Side-chain requirements of a minibinder against a bacterial DUF309 protein

The target was a bacterial DUF309 domain-containing protein with the sequence: MPYKHSGPTDNTTVSSPCHESPPPLLVRGVEQFNRGEFFAQHETLEDLWNSERRPIRRLYQGILQVGVAMYQIQRCNHHGAVYMLTRGPCYLRPFAPVCQEVDVKRLLIQATRILSTVEELGPDRLNQFDWSLAPRVRWTKPRQRT

The starting design was a 90-residue minibinder with the sequence: NNLDLKDELSILLFELSHAAGESKKEQKEILKGNKDYYKSVKRTMGKTPKGKKQLKAIKIQIKMLKIMIASGSSAEELKKTAKKEYKKLN

A model of the two together, with the target as the first chain:
């Protein structure tokens, strides 16, 4: 809730949105993401992002953009993939290592590796992307319904 | 193949919504990226019917981004224009 971002992170010392349970649309969007339904996850997480006015919305935007990057790889859109893999992590980084039970640090590591691979392939070889690298969002606590 | 057209349009509209919330500097970067995407599709797929349709879709996005940067038009106004232009692609 505070505007200020001076000094140490406050996500461990005060009640903050990161300590809240993941909202249902986040759970649904992550399930879609993890099934490789990268288009569907963007619709779900965009609805969540639109309904949220607090800075926590940037967590949803970051996950969403990594997923859109994977969709852009499927479409051989090299620019779109690089753009989203550059911006998504920028939105995610303030929420590392964990926020709303999402293992944000792990997602950042995955996104960094994928970006490097996409940059090495270049636009003309993007169809050779190794899909075993596809990211999966990990929960840090057992989920009630998966 | 209506499913492909719906997916393509939805992603373009998503990009316009996010671009509208960015600075003009960032909007210009998005524009440059779409111009680079156009060149890549032309080089790799430009002679195929699917590639030709995709090039026309990217041109619509470039046009919308140029209008956004020049006039500050809202995402909603630009999405309406983009939908109209996209329907012409069949």
């Amino acid at each position: 809730m505070p505007y200020k971002h001076s000094g140490p992170t406050d996500n461990t010392t005060v009640s903050s949105p990161c300590h809240e349970s993941p909202p249902p649309l986040l759970v649904r969007g992550v399930e879609q993401f993890n099934r490789g339904e990268f288009f569907a996850q963007h619709e779900t997480l965009e609805d969540l992002w639109n309904s949220e006015r607090r800075p926590i919305r940037r967590l949803y935007q970051g996950i969403l953009q990594v997923g859109v990057a994977m969709y852009q790889i499927q479409r051989c859109n090299h620019h779109g993939a690089v753009y989203m893999l550059t911006r998504g992590p920028c939105y995610l980084r303030p929420f590392a290592p964990v926020c709303q039970e999402v293992d944000v640090k792990r997602l950042l590591i995955q996104a960094t590796r994928i970006l490097s691979t996409v940059e090495e392939l270049g636009p003309d070889r993007l169809n050779q992307f190794d899909w075993s690298l596809a990211p999966r969002v990990r929960w840090t606590k057992p989920r009630q319904r998966t | 193949n209506n499913l492909d057209l719906k997916d393509e349009l939805s992603i373009l509209l998503f990009e316009l919504s996010h671009a509208a919330g960015e600075s003009k500097k960032e909007q210009k970067e998005i524009l440059k990226g779409n111009k680079d995407y156009y060149k890549s599709v032309k080089r790799t797929m430009g002679k195929t019917p699917k590639g030709k349709k995709q090039l026309k879709a990217i041109k619509i996005q470039i046009k919308m981004l140029k209008i956004m940067i020049a006039s500050g038009s809202s995402a909603e106004e630009l999405k309406k224009t983009a939908k109209k232009e996209y329907k012409k692609l069949n």

The target site was largely helical, with nonpolar and aromatic residues such as Phe39, Leu64, Val68, Tyr71, Tyr83 and Met84 alongside the charged Arg75, Arg87 and Asp124. The binder approached it with its first two helices and the loop between them. All structures were computed, and each change in binding was predicted rather than measured. Each variant was made from, and compared with, the best design so far, called the working design.

(1) D7E, in the binder's first helix, greatly increased predicted affinity. Aspartate had rested against target Phe39; glutamate kept that contact and added a hydrogen bond to target Tyr71, probably because its extra methylene gave the carboxylate enough reach. Binder His18 also gained packing and a hydrogen bond with target Tyr83. The mutation was carried forward.

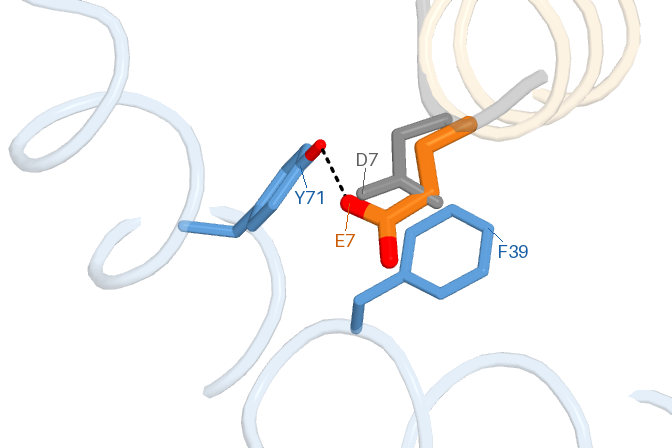
D7E, with the old side chain in gray, the new one in orange, and target Phe39 and Tyr71 in blue. Dashes in these pictures mark polar contacts in a single prediction; a bond that most other predictions lack is treated as absent in the text.

(2) S40K, in the second helix, caused a large decrease in predicted affinity. Serine had hydrogen-bonded to target Asp124, whereas lysine only grazed target Cys76, Pro123 and Asp124, and the binder shifted. Although its charge complemented the aspartate, lysine may have been too long for the space. Serine was retained.

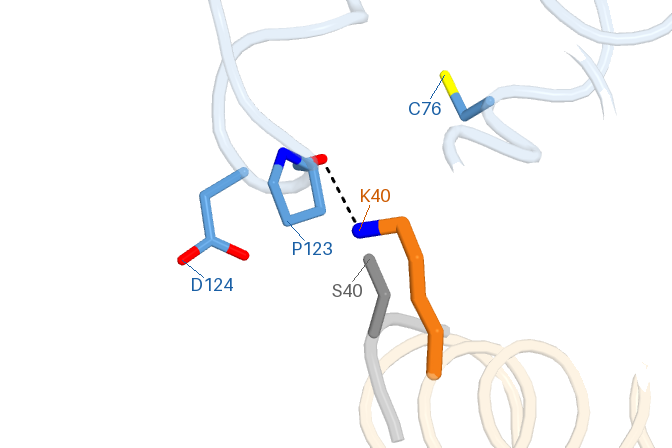
S40K beside target Cys76, Pro123 and Asp124.

(3) With E8M, in the first helix, predicted affinity fell sharply. Methionine still lay against target Arg75 but could not replace glutamate's salt bridge to it, and binder Phe14 lost contact with target Val68. An ionic pair had apparently been given up without compensation, and the mutation was dropped.

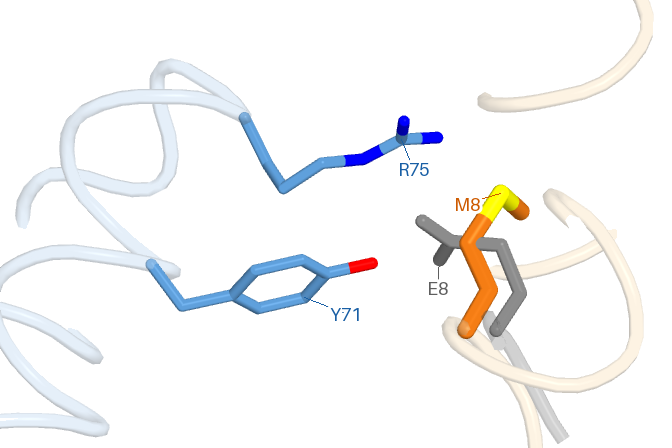
E8M near target Tyr71 and Arg75.

(4) E29K, in the second helix, increased predicted affinity and joined D7E in the working design. Both glutamate and lysine made only marginal contact with target His79, so the contacts did not explain the benefit of this charge reversal.

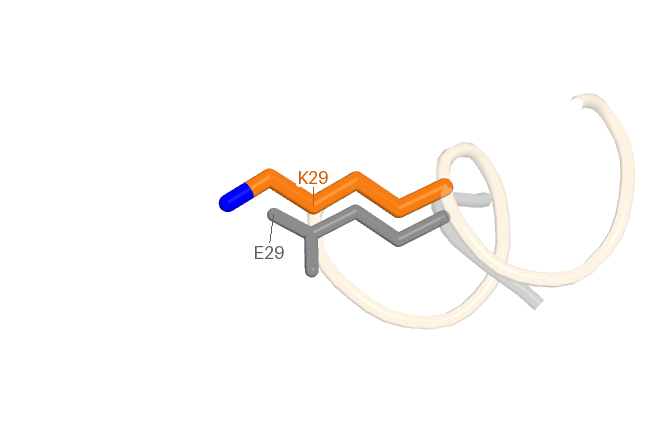
E29K, with no target residue close enough to be drawn.

(5) T44Y, also in the second helix, lowered predicted affinity substantially and was discarded. Threonine had packed against target Asp124, but tyrosine merely brushed target Pro123, Asp124 and Asn127. Binder Ser40 and His18 lost their respective hydrogen bonds to target Asp124 and Tyr83, and binder Phe14 left target Val68, suggesting that the bulky ring disturbed the wider interface.

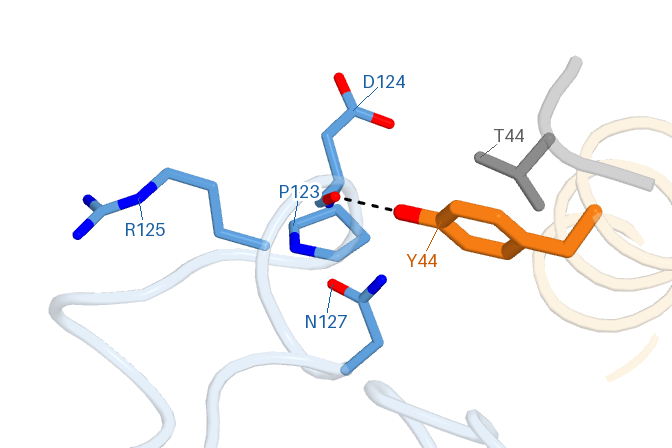
T44Y with target Pro123, Asp124, Arg125 and Asn127.

(6) Predicted affinity rose with E8F, in the first helix. Phenylalanine gave up the salt bridge to target Arg75 but still packed against it, and its backbone hydrogen-bonded to target Tyr71. Binder Ile11 gained contact with target Val68 and Gln72, and binder Glu15 bonded to target His79, although binder Glu7, His18 and Ser40 lost hydrogen bonds. Given the decrease with methionine, hydrophobicity alone was an unlikely cause; the flat ring may have seated the helix better against the arginine. E8F entered the working design.

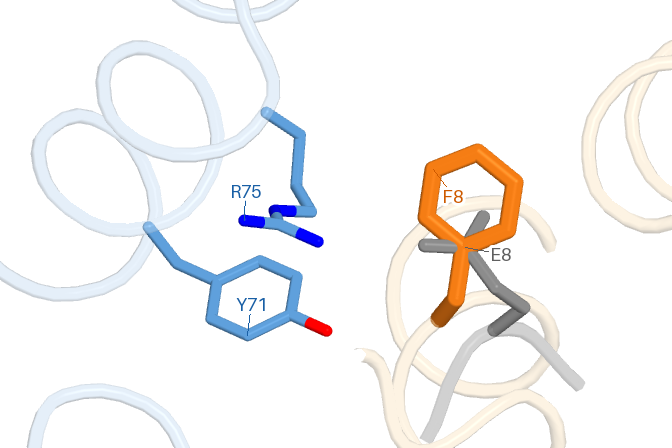
E8F near target Tyr71 and Arg75.

(7) Y37Q, in the second helix, produced a steep drop in predicted affinity. Tyrosine had hydrogen-bonded to the backbone of target Arg75 and lain against target loop residues Cys76 and Asn77. With glutamine, the binder could not be placed reliably, which suggested that a polar group without the ring was insufficient. Tyrosine stayed.

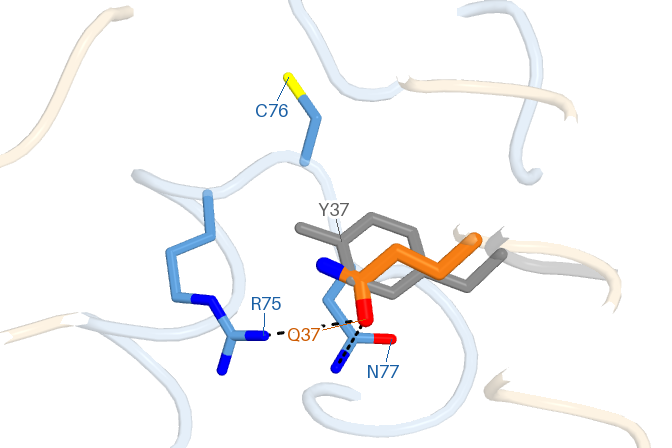
Y37Q beside target Arg75, Cys76 and Asn77.

(8) Y37L, at the same position, also greatly decreased predicted affinity and left the binding arrangement uncertain. Leucine offered nonpolar bulk but no hydroxyl for the target backbone. Together, the two replacements implied that this position needed tyrosine's combination of reach, packing and hydrogen bonding, and the working design was unchanged.

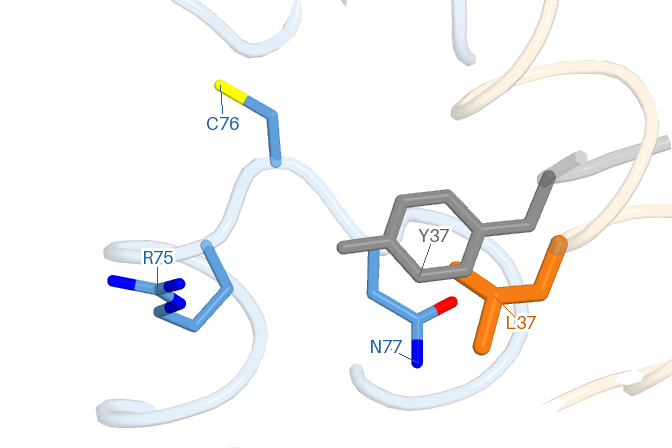
Y37L beside target Arg75, Cys76 and Asn77.

(9) A19G, in the first helix, markedly reduced predicted affinity and was not kept. Alanine had only skimmed target Tyr83, and glycine made no consistent contact. Binder Glu7 and Ser40 regained hydrogen bonds, but binder Phe8 and Glu15 lost theirs, and binder Ile11 parted from target Gln72. Glycine's flexibility may have loosened the helix carrying much of the interface.

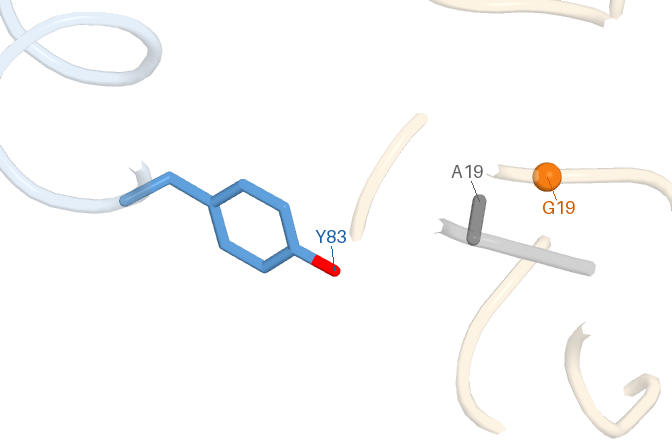
A19G near target Tyr83.

(10) A large decrease in predicted affinity followed F14M, in the first helix. Phenylalanine had nestled among target His42, Leu64, Gln65, Val68 and Met84. Methionine reached target Glu46 but lost Gln65 and Val68, and the binder moved, pulling its Phe8 off target Arg75. New contacts from binder Glu7 and Glu15 did not compensate. The rigid ring probably filled this hollow better, and it was retained.

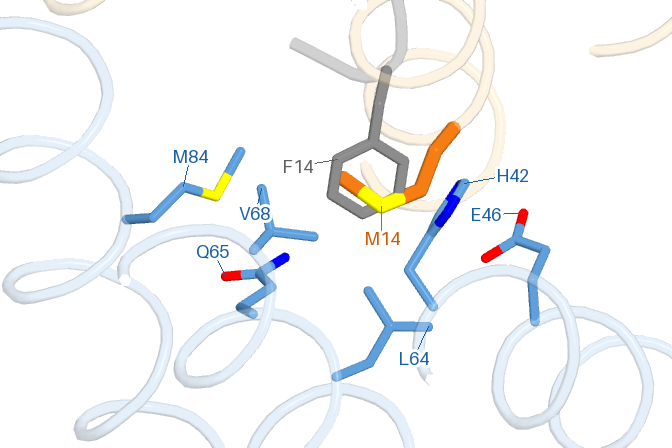
F14M among target His42, Glu46, Leu64, Gln65, Val68 and Met84.

(11) E22F, in the loop after the first helix, strongly decreased predicted affinity. Glutamate had formed a hydrogen bond with target Tyr83 and a salt bridge with target Arg87. Phenylalanine only packed against them, while binder Glu15 and His18 lost their packing on that tyrosine. Nonpolar contact seemed a poor substitute for the carboxylate, and the variant was set aside.

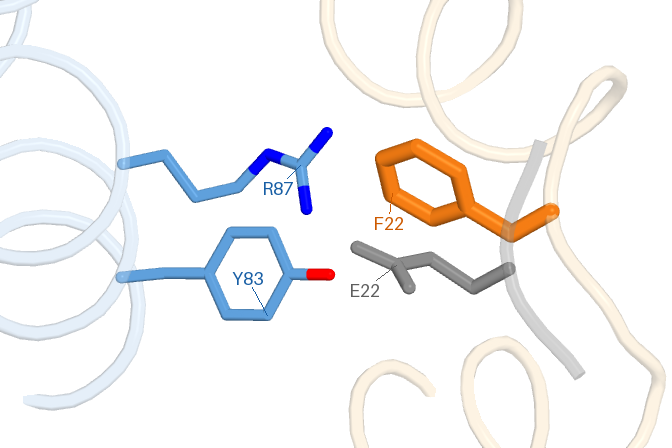
E22F with target Tyr83 and Arg87.

(12) With G33H, in the second helix, predicted affinity was far lower. Glycine had scarcely reached target His79, whereas histidine pressed against target Tyr83 and the binder repositioned. Some contacts formed elsewhere, but binder Ile11, Phe14 and Glu15 lost those with target Gln72, Val68 and His79, respectively. There may have been little room for a large side chain, and glycine remained.

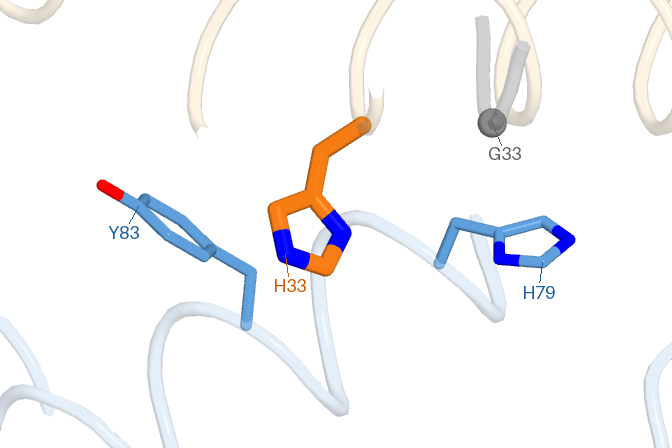
G33H near target His79 and Tyr83.

(13) I11V, in the first helix, cut predicted affinity sharply and was rejected. Isoleucine had touched target Phe39, His42, Val68, Tyr71 and Gln72, of which valine kept only Phe39 and Tyr71. The binder shifted, its Phe8 leaving target Arg75 and its Glu15 trading target His79 for Gln72 and Arg75. Isoleucine's extra carbon appeared to help hold the helix in position.

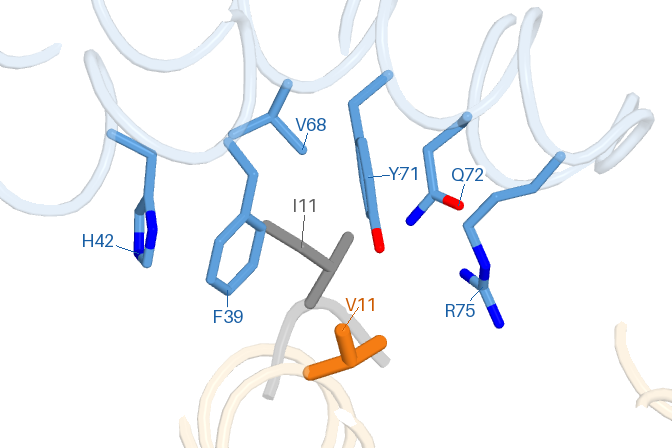
I11V among target Phe39, His42, Val68, Tyr71, Gln72 and Arg75.

(14) S40L, in the second helix, led to a major loss of predicted affinity, and no dependable model of the complex emerged. Serine by now had no stable target contact, so a lost hydrogen bond could not readily explain the result. As with lysine, excess size was a plausible cause. Serine was again kept.

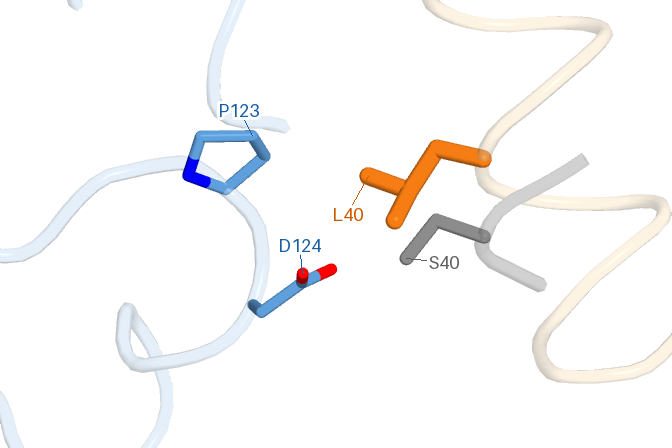
S40L beside target Pro123 and Asp124.

(15) Predicted affinity decreased greatly with E15K, in the first helix. Glutamate had hydrogen-bonded to target His79 and packed against both it and target Tyr83. The lysine variant had no trustworthy placement and was not pursued. A positive charge may have been unfavorable on a target surface that already carried Arg75 and Arg87.

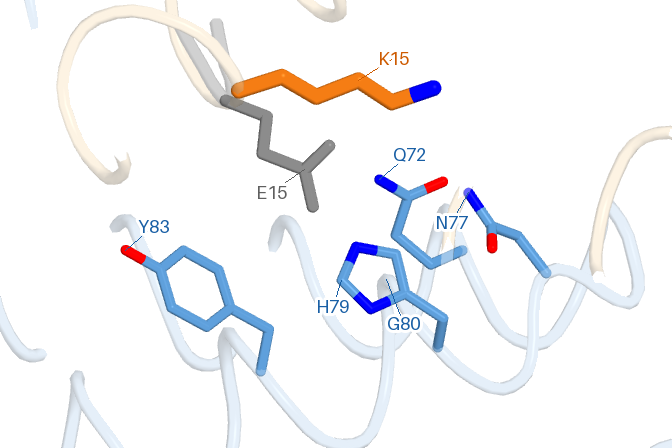
E15K laid onto the earlier design's pose, with target Gln72, Asn77, His79, Gly80 and Tyr83.

(16) E22Y, in the loop after the first helix, gave much lower predicted affinity and was not adopted. Tyrosine made only glancing contact with target Tyr83 and Arg87, which had been glutamate's bonding partners. The binder moved, gaining hydrogen bonds through its Glu15 and Ser40 but losing contacts through its Phe8 and Ile11. As with phenylalanine, the missing negative charge was a likely cause.

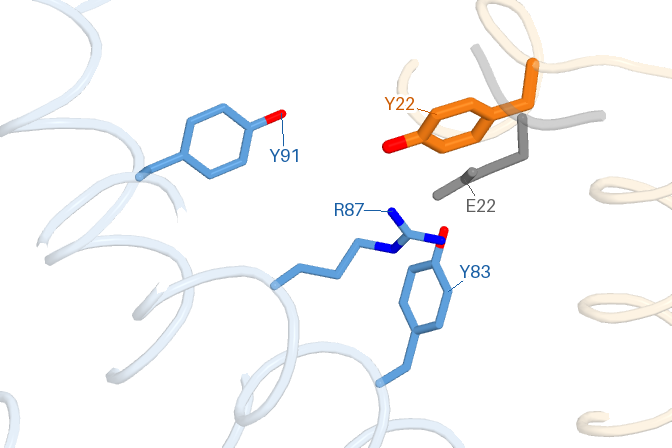
E22Y with target Tyr83, Arg87 and Tyr91.

The best design overall was variant 6, which combined D7E, E29K and E8F and had far higher predicted affinity than the starting design. Its sequence was: NNLDLKEFLSILLFELSHAAGESKKEQKKILKGNKDYYKSVKRTMGKTPKGKKQLKAIKIQIKMLKIMIASGSSAEELKKTAKKEYKKLN

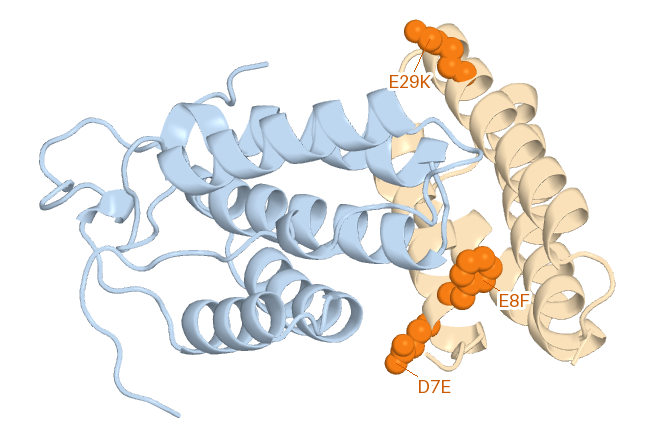
The final complex, with the target in pale blue, the binder in pale orange, and side chains that differ from the start as orange spheres.

Against this target, the predictions favored a first helix with closely fitting nonpolar side chains: isoleucine at position 11 against target Phe39, Val68 and Tyr71, phenylalanine at 14 against target Leu64 and Met84, and phenylalanine at 8 against target Arg75. Around these they favored glutamates, at 7 beside target Phe39, at 15 for target His79, and at 22 for target Tyr83 and Arg87. On the second helix, they preferred tyrosine at 37 for target Arg75 to Asn77, small residues at 33, 40 and 44, and, for unclear reasons, lysine over glutamate at 29. Binder His18, Ile30 and Arg43 also contacted the target, the last through a salt bridge to Asp124, but were not varied.

The predictions disfavored trimming the side chains at binder positions 11, 14 and 37, adding bulk at the small positions of the second helix, placing glycine at 19, and replacing the acids at 15 and 22. Trading a salt bridge for packing raised predicted affinity only at position 8, and there only with the aromatic ring.